# Two helices on a greasy, arginine-rimmed face of a DNA cytosine methyltransferase

## The site and the starting binder

The target site posed a mixed chemical problem: a hydrophobic floor ringed by positive charge. The target was a DNA cytosine methyltransferase from Enterobacterales, one of the enzymes that add methyl groups to cytosine in DNA. Its strands presented Ile109, Leu145, Phe160, Leu162 and Ile164, with Phe150 on a nearby helix, while Arg106, Arg156 and Arg181 lay in loops around them. A binder therefore had to bury oily side chains without neglecting the charged rim.

Target sequence: MKAISLFSGAGGMDVGVQNAGFEIIAANEIDSYACQTYKKNHQNTMLYEGDILSYLDELEKYKGVDLVVGGPPCQGFSVAGRMNLDDPRSKLVFSYCDVVKRVMPRAFIMENVKSLATLDKFKGIREEIFRRMNSLGYGLSMVILNAKDFGVPQSRERMFLLGILGENKEITSADFEVKKRKKQFLCVRLLFI

The starting binder was an 82-residue minibinder. Its helix 1 ran over the strands, and its helix 2 reached Phe150, Val152 and the loop near Phe185.

Starting binder sequence: MEREEKGDKWEVYEEKKDELMAEFAAGILMLLIKFLLKRRDRAKEAKNEEEREEVIEEVDEEFEEEIEEAIEEFRERFKELQ

Predicted starting complex, target first:
């Protein structure tokens, strides 16, 4: 299975993607130092350095790829970051939506969505993202993973938006909540049953 | 010159734990997607309901094995950063 990585950063997410058996065939990153590290670690990946919107036409050649993965910079939406609606990085989530629209992957994952999902001031943005992705045919799920649920003595939480093309009836937040009963393994499994 | 202060080493370990969590979370989600898509593909190829149930069970068993291995590796690597 093949993936595209957006806003690739330090590449921690990309290592997990590759460990699961996905080949990352293309990546995008804006920071030149991150790009140098990425090239060194991912020599077989086509790296598009710079603004992701400049590459929409080139990314279209990957239409129908199995996965699009990535997270906009967390400073605009992270609980740990500052909430600044005028920050240019706040619009990067819609750039992600534009890539998904152009590429139409079988699935996508958006990282760093906790503030987007939970803060009232982002309700309008969150609803627009859901509207756009639903209109393209994606079933959407909000996924929460915490290290403490996987047998480690520390809380480290990550929240993701997951979209699966053509799966609207099989994936709802209610289905995840109802089947969640036990340890971290069941928690992950219940996200899709 | 005094570098490698305890503060600097603490920040390096905390950063490594964050990177490990990011890697693990991505890996677990990718496994989930991989097997969800595989499940769908295998179900479409099945000739009848009995075969579909068999292939879905096979895919689900494979997923459970891989996810358990990923979780166990995460636990061991996280402990090494404690």
């Amino acid at each position: 299975m093949k993936a595209i990585s957006l806003f690739s950063g330090a590449g921690g997410m990309d290592v997990g993607v590759q460990n699961a058996g996905f080949e990352i065939i293309a990546a995008n990153e804006i920071d030149s130092y991150a790009c140098q590290t990425y090239k060194k670690n991912h020599q077989n990946t086509m790296l598009y350095e710079g603004d992701i919107l400049s590459y929409l036409d080139e990314l279209e050649k990957y239409k129908g790829v199995d996965l699009v993965v990535g997270g906009p910079p967390c400073q605009g939406f992270s609980v740990a970051g500052r909430m600044n609606l005028d920050d240019p990085r706040s619009k990067l989530v819609f750039s992600y939506c534009d890539v998904v629209k152009r590429v139409m992957p079988r699935a996508f994952i958006m990282e760093n969505v906790k503030s987007l999902a939970t803060l009232d001031k982002f309700k309008g943005i969150r609803e627009e993202i859901f509207r756009r992705m639903n209109s393209l045919g994606y079933g959407l799920s909000m996924v929460i993973l915490n290290a403490k649920d996987f047998g480690v003595p520390q809380s480290r939480e990550r929240m993701f938006l997951l979209g699966i093309l053509g799966e609207n009836k099989e994936i709802t937040s209610a289905d995840f909540e109802v089947k969640k009963r036990k340890k971290q393994f069941l928690c992950v499994r219940l996200l899709f049953i | 010159m005094e570098r490698e202060e305890k503060g600097d080493k603490w920040e390096v370990y905390e950063e490594k734990k964050d990177e490990l969590m990011a890697e693990f979370a991505a890996g677990i989600l990718m496994l989930l997607i991989k097997f969800l898509l595989k499940r769908r593909d295998r179900a479409k190829e099945a000739k009848n309901e009995e075969e579909r149930e068999e292939v879905i069970e096979e895919v689900d068993e494979e997923f459970e094995e891989e996810i358990e291995e990923a979780i166990e590796e995460f636990r061991e690597r996280f402990k090494e950063l404690q």

Both the structures and the verdicts on stronger, weaker or unchanged binding came from computation, not from experiment. Each mutant was built on the incumbent, the best design so far, and compared with it.

## Helix 1 over the strands, helix 2 at the rim

The first mutant carried p.Arg40Gln, in helix 1. Computed binding stayed level, and the incumbent was kept. The binder's Arg40 side chain had hydrogen-bonded to the backbone of target Leu165 and formed a salt bridge with Glu167. Gln40 only grazed Arg106 and Glu167. Glutamine has no charge to pair with Glu167, yet the model registered no clear cost, so this edge contact was probably not decisive.

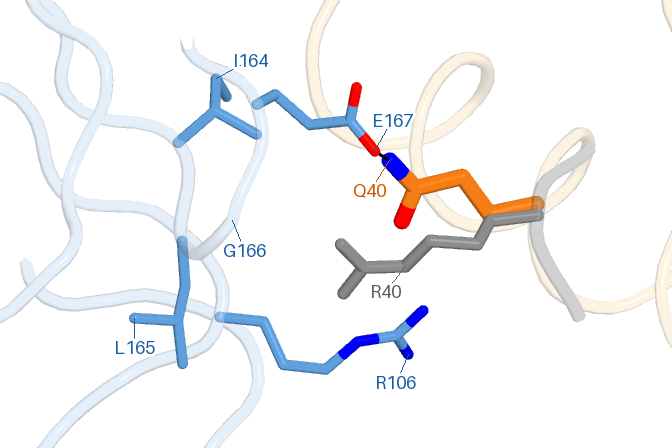
Close-up of p.Arg40Gln, with the old side chain in gray, the new one in orange and the target's Arg106, Leu165 and Glu167 among the residues in blue. In every panel, a dashed line is a polar contact in that particular model; the text goes by what most predictions agree on, which may be fewer bonds.

Next came p.Ile28Pro + p.Lys34Glu in helix 1, with p.Glu68Arg in helix 2. This mutant was predicted to bind far more weakly, and the incumbent stayed. Ile28 had packed against Leu145, and Lys34 had lain on Met1 and Phe22 while hydrogen-bonding to the backbone of Ala20; Glu68 had no steady contact. The model could not place the mutant reliably, so its new contacts cannot be read. Proline commonly disrupts a helix when placed inside one, which may have contributed, but the three edits were not separated.

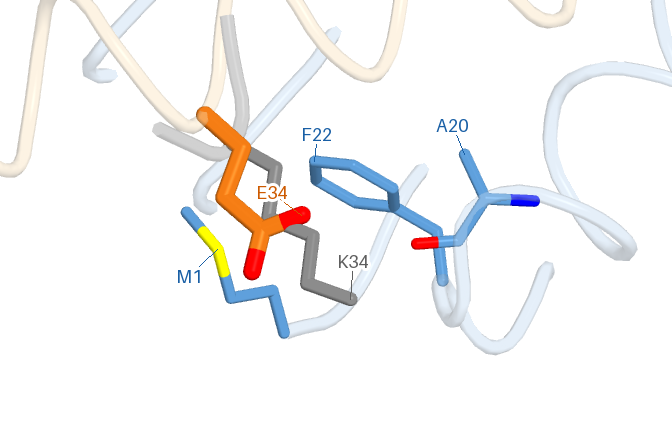
Close-up of p.Lys34Glu beside the target's Met1, Ala20 and Phe22.

The following mutant combined p.Glu23Met in helix 1 with p.Phe63Leu + p.Glu64Trp in helix 2. By the model it was about as likely to bind as the incumbent, which was retained. Met23 kept the packing on Val15 but lost Glu23's hydrogen bond to Asn19. Leu63 merely brushed Phe176, whereas Trp64 settled on Arg181 and Phe185, where Glu64 had made no steady contact. The added aromatic surface may have offset the lost polar contact, though the grouped edits leave that open.

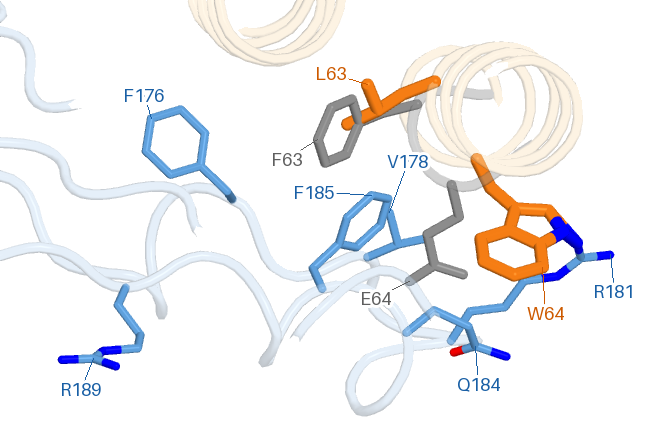
Close-up of p.Glu64Trp and p.Phe63Leu near the target's Phe176, Arg181 and Phe185.

The edit p.Ile33Gly, in the middle of helix 1, was predicted to diminish binding, and it was not carried forward. Ile33 had packed on Ile109 and Leu162 in the target's strands; Gly33 made no steady contact. With no side chain, glycine could not fill this hydrophobic position, the likeliest reason for the drop.

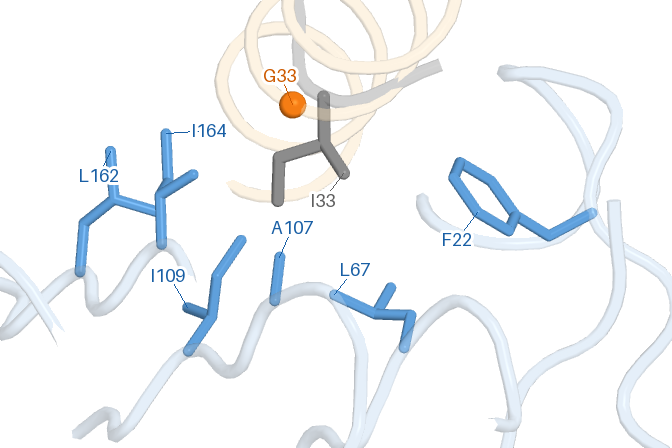
Close-up of p.Ile33Gly over the target's Ile109, Leu162 and Ile164.

## The Arg156 corner and Phe150

Another mutant joined p.Glu14Pro + p.Asp18Ser in helix 1 to p.Phe78Tyr in helix 2. Computed binding went down, leaving the incumbent in place. Glu14 and Asp18 had each formed a salt bridge with target Arg156; Pro14 made no steady contact and Ser18 only skimmed the arginine. Tyr78 still packed on Val152 and gained Pro153, but left Gln154 and Arg156. Proline's poor fit within a helix is one plausible cause, although the edits cannot be ranked against each other.

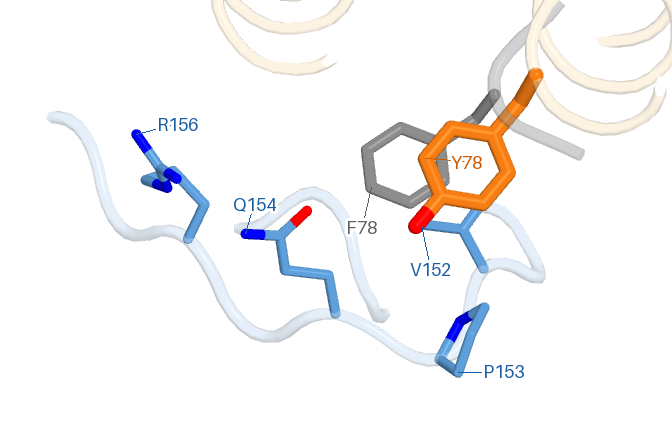
Close-up of p.Phe78Tyr by the target's Val152, Pro153, Gln154 and Arg156.

At the binder's final residue, in a loop, p.Gln82Asp was tested. The model saw no appreciable change in binding, and the incumbent remained. Gln82 had lightly touched Pro153 and Gln154, while Asp82 hydrogen-bonded to Gln154. One polar contact at the chain's end probably added too little to matter.

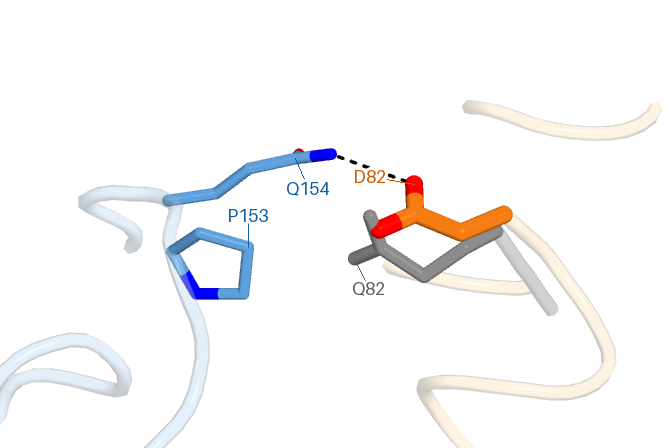
Close-up of p.Gln82Asp near the target's Pro153 and Gln154.

Then p.Glu23Ala in helix 1 was paired with p.Glu64Gln + p.Phe78Met in helix 2. Predicted binding was essentially unchanged, so nothing was adopted. Ala23 gave up the contacts with Val15 and Asn19 for a faint touch on Gly12 and Gly16. Gln64 grazed Val178 and Lys179, and Met78 kept Phe78's packing on Val152 but not its contacts with Gln154 and Arg156. Met78 was still hydrophobic, which may have helped preserve binding.

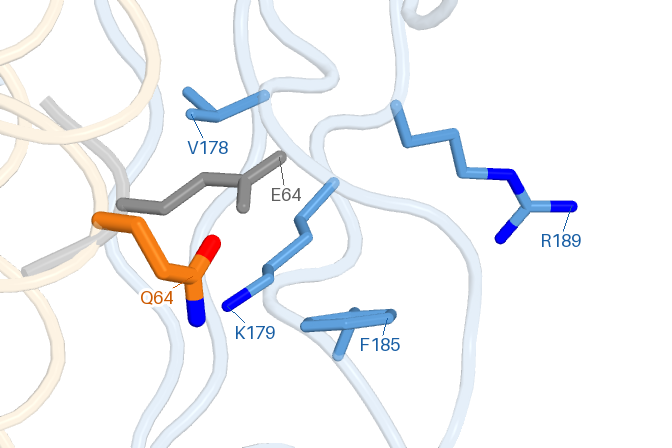
Close-up of p.Glu64Gln near the target's Val178, Lys179 and Phe185.

The mutant with p.Lys17Glu + p.Leu31Phe in helix 1 and p.Phe74Val in helix 2 was much less likely to bind, by the model, and was set aside. Its whole pose shifted. Lys17 had packed on Arg156 despite their like charges; Glu17 only brushed Gln154. Phe31 kept Leu31's contact with Ala20. Phe74 had packed on Ala147, Phe150 and Val152, but Val74 lost Ala147 and barely reached the other two. Valine's smaller side chain may have left this patch underfilled, though the blame cannot be assigned to one edit.

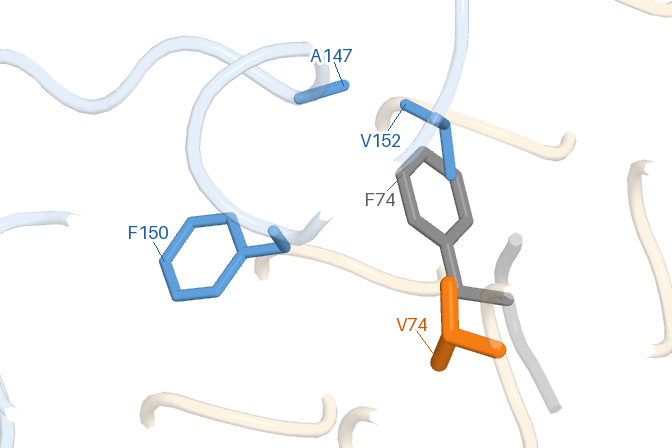
Close-up of p.Phe74Val beside the target's Ala147, Phe150 and Val152.

Position 17 was edited again in p.Lys17Leu + p.Glu64Lys + p.Glu68Asn, the latter two in helix 2. Computed binding held steady, and the incumbent stood. Leu17 packed on Gln154 and Arg156, without the like charge that Lys17 had brought to Arg156. Lys64 found no steady contact, and Asn68 just met Phe185 and Cys187. Phe78 moved from Arg156 to Pro153. These small exchanges perhaps balanced out.

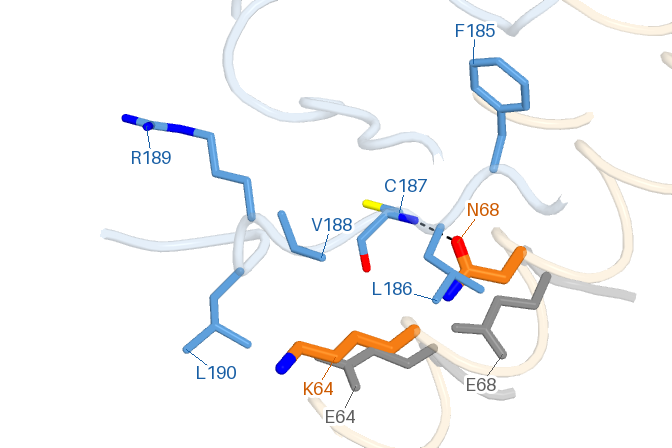
Close-up of p.Glu64Lys and p.Glu68Asn near the target's Phe185 and Cys187.

## The middle of helix 1 and its charged flank

A single edit, p.Ala25Leu, changed the face of helix 1 above the strands. It was predicted to boost binding, and the mutant became the new incumbent. Ala25 had packed on Leu145 and Phe160; Leu25 packed on Leu145, Asn146, Phe150 and Arg158. Nearby, Ile28 gained Phe150 and Met21 gained Gln154, while Glu14 lost its salt bridge with Arg156. Leucine's larger hydrophobic side chain likely covered more of this oily surface, outweighing the lost charge pair.

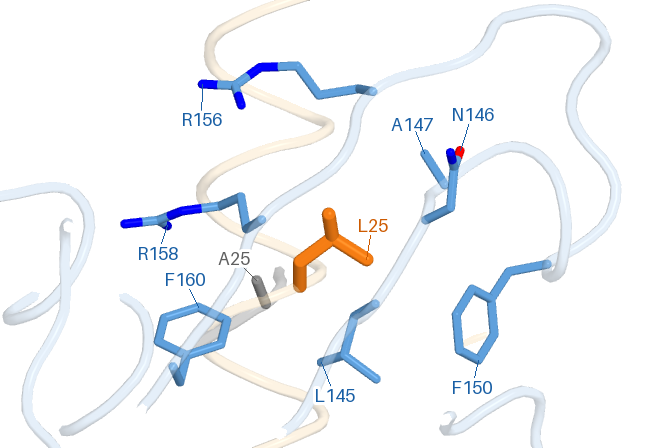
Close-up of p.Ala25Leu over the target's Leu145, Asn146, Phe150, Arg158 and Phe160.

On this Leu25 background, p.Asp60Glu was tried in helix 2. The model rated it level with the incumbent, which was not replaced. Asp60 had no steady contact, whereas the longer Glu60 packed on Val178. Elsewhere, Ile67 left Leu186 and Arg75 stopped packing on Gly151. The gain and losses may have cancelled.

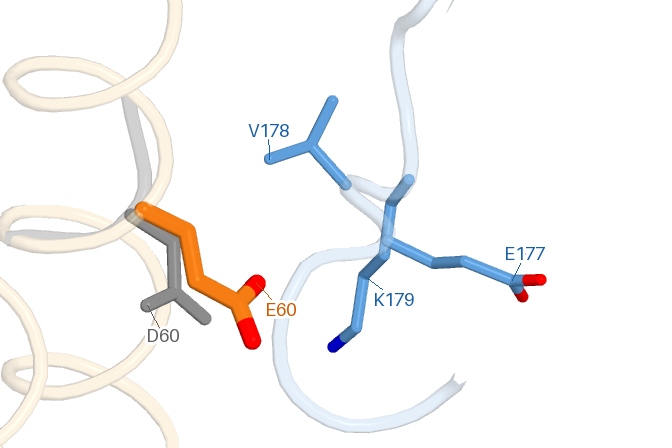
Close-up of p.Asp60Glu near the target's Val178.

The next mutant held p.Ala22Asp + p.Glu23Leu in helix 1 and p.Glu68Lys in helix 2. Predicted binding did not move noticeably, and the incumbent was kept. Ala22 had packed on Arg158 and hydrogen-bonded to it through its own backbone; Asp22 formed salt bridges with Arg156 and Arg158. Leu23 held Val15 but lost Asn19, and Lys68 lost Glu68's light touch on Gln184. The new charge pairing may have been offset by these losses, but the combination hides each effect.

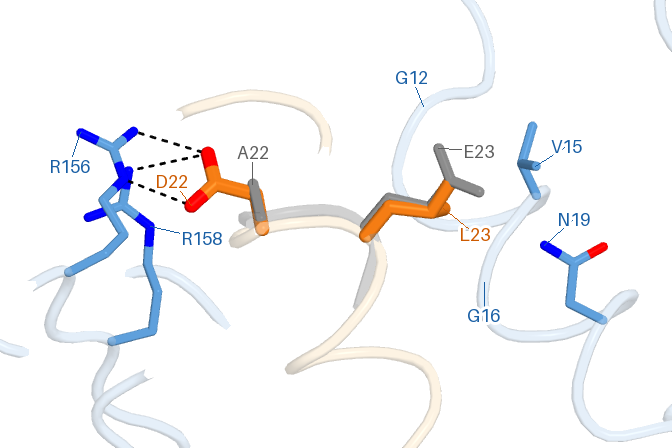
Close-up of p.Glu23Leu and p.Ala22Asp near the target's Val15, Asn19, Arg156 and Arg158.

In p.Leu25Asp + p.Ile33Tyr + p.Glu61Ala, the first two edits lay in helix 1 and the third in helix 2. Computed binding fell steeply; the incumbent was unchanged. The pose shifted as well. Asp25 formed a salt bridge with Arg156 and touched Leu145 and Phe160, but no longer packed on Phe150. Tyr33 moved onto Phe22, Ala107 and Ile164, and Ala61 lost a faint contact with Lys180. A charged side chain suits a hydrophobic floor poorly, which may explain part of the fall.

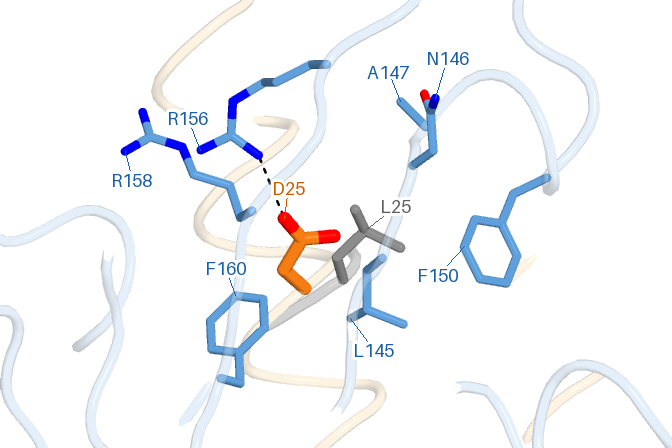
Close-up of p.Leu25Asp over the target's Leu145, Phe150, Arg156 and Phe160.

Charge was reversed at the flank of helix 1 by p.Asp18Arg. Binding was predicted to be about as tight as before, and the edit was not adopted. Asp18 had packed on Arg156 and formed a salt bridge with it; Arg18 scarcely met it. Like charges should repel, so the contacts alone do not explain the absence of a penalty.

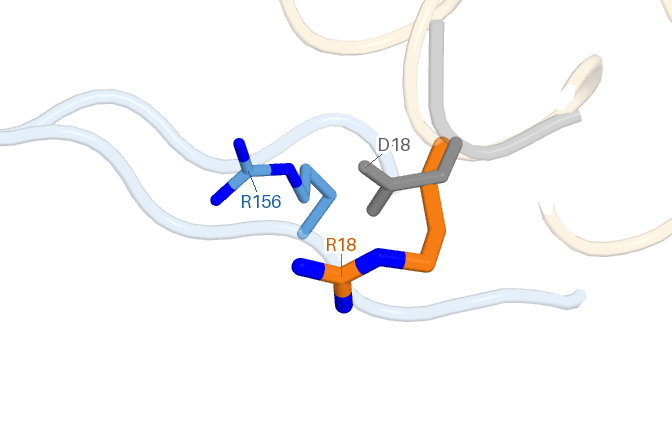
Close-up of p.Asp18Arg beside the target's Arg156.

## Both helices and the outer end of helix 1

The mutant p.Ile33Leu + p.Asp60Tyr + p.Phe74Trp altered helix 1 once and helix 2 twice. It was predicted to bind more weakly, so the incumbent held its place. Leu33 packed on Leu67, Ala107 and Ile164 instead of Ile109 and Leu162. Tyr60 reached Val178, Arg181 and Phe185, and Trp74 covered Ala147 as well as Phe150 and Val152. Lys17 also gained a hydrogen bond to Gln154. The listed contacts do not account for the decline; a poor fit of the bulkier aromatic groups is only a possibility.

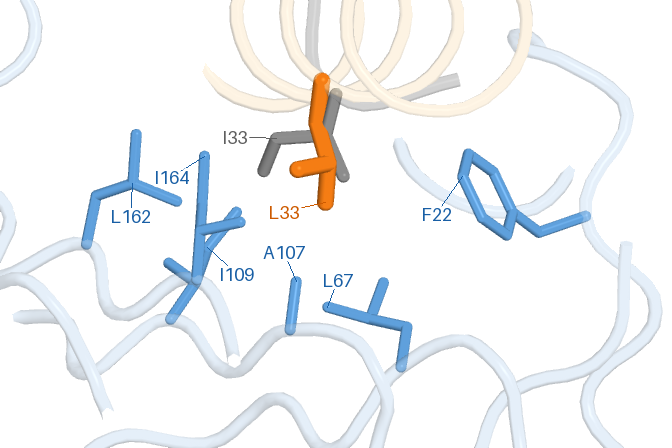
Close-up of p.Ile33Leu near the target's Leu67, Ala107, Ile109, Leu162 and Ile164.

In helix 1, p.Gly27Tyr replaced the smallest residue with a large aromatic one. The model found little to separate it from the incumbent, which remained. Gly27 had grazed Gly16 and Ala20, while Tyr27 packed on Asn19 and Ala20. Ile67 lost Leu186. The larger side chain was accommodated, but its extra contact probably brought little net benefit.

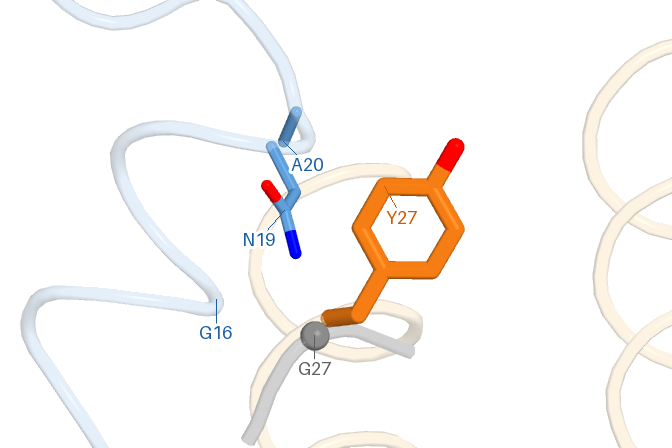
Close-up of p.Gly27Tyr beside the target's Gly16, Asn19 and Ala20.

Toward the far end of helix 1, p.Asp41Thr left computed binding much as it was, and the incumbent was retained. Asp41's salt bridge with Arg106 became a hydrogen bond from Thr41 to the same residue. Leu37 also gained packing on Ala107 and a hydrogen bond to Arg106 through its own backbone. Keeping a polar partner for Arg106 may have been enough here.

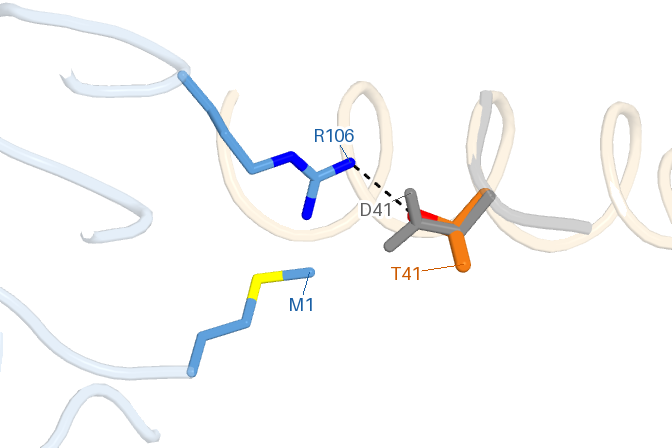
Close-up of p.Asp41Thr near the target's Met1 and Arg106.

Three helix 1 edits were then combined: p.Lys17Arg + p.Met30Ser + p.Phe35Tyr. The mutant was more likely to bind, by the model, and replaced the incumbent. Arg17 packed on and hydrogen-bonded to Gln154, which Lys17 had only brushed. Met30 had packed on Gly16, Val17, Val69 and Ile109; the smaller Ser30 packed on Phe22. Tyr35 lightly touched Asp175, where Phe35 had no steady contact. Leu25 regained Phe160, and Ile28 and Leu29 packed on Leu145, while Asp18 lost Arg156. The firmer polar contact at Gln154 may have helped, but no edit was isolated.

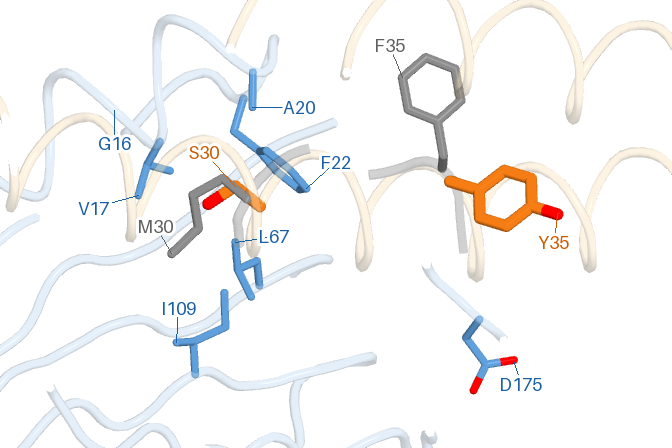
Close-up of p.Met30Ser and p.Phe35Tyr near the target's Gly16, Val17, Phe22, Ile109 and Asp175.

This mutant was the best design overall, with predicted binding better than that of the start. It carried Arg17, Leu25, Ser30 and Tyr35.

Final binder sequence: MEREEKGDKWEVYEEKRDELMAEFLAGILSLLIKYLLKRRDRAKEAKNEEEREEVIEEVDEEFEEEIEEAIEEFRERFKELQ

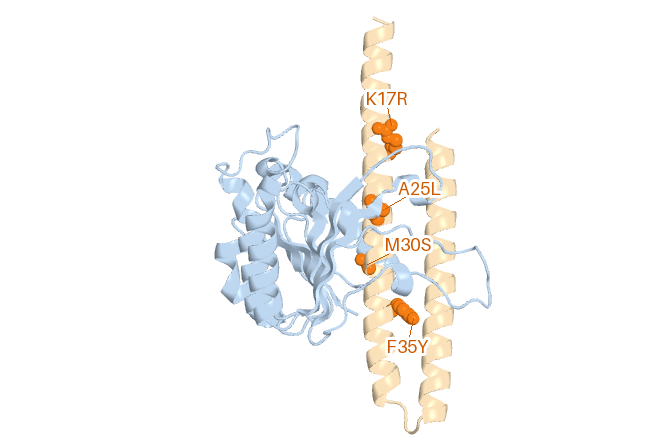
The whole final complex, with the target in pale blue, the binder in pale orange and the side chains that differ from the start as orange spheres.

## What this target wants from a binder

The predictions favored a hydrophobic helix 1 over the target's strands. Position 25 gave the clearest lesson: leucine alone improved on alanine, while aspartate appeared in a mutant that fared far worse. Position 33 needed a hydrophobic side chain, since glycine alone weakened predicted binding. Isoleucine was the safest choice there, although leucine and tyrosine were tried only in losing combinations.

On helix 2, phenylalanine at position 74 suited the patch formed by Ala147, Phe150 and Val152. Valine and tryptophan both came in weaker mutants, but neither was tested alone. Position 78 tolerated methionine within a neutral combination, consistent with a hydrophobic preference facing Val152.

The rim was more forgiving. Arg40 and Asp41 could each be replaced singly by a polar residue, and Asp18 even by arginine, without a clear change. Glu23's hydrogen bond to Asn19 also appeared dispensable in combinations. Arginine at position 17, serine at 30 and tyrosine at 35 are best treated as a set, because their benefit was seen only together.

The predictions advise against emptying position 33 or placing a charge at position 25. Proline within helix 1 also deserves caution: both mutants containing it declined, though always alongside other edits. New contacts at the edge, such as those of Glu60, Tyr27 or Asp82, should not be assumed to strengthen binding.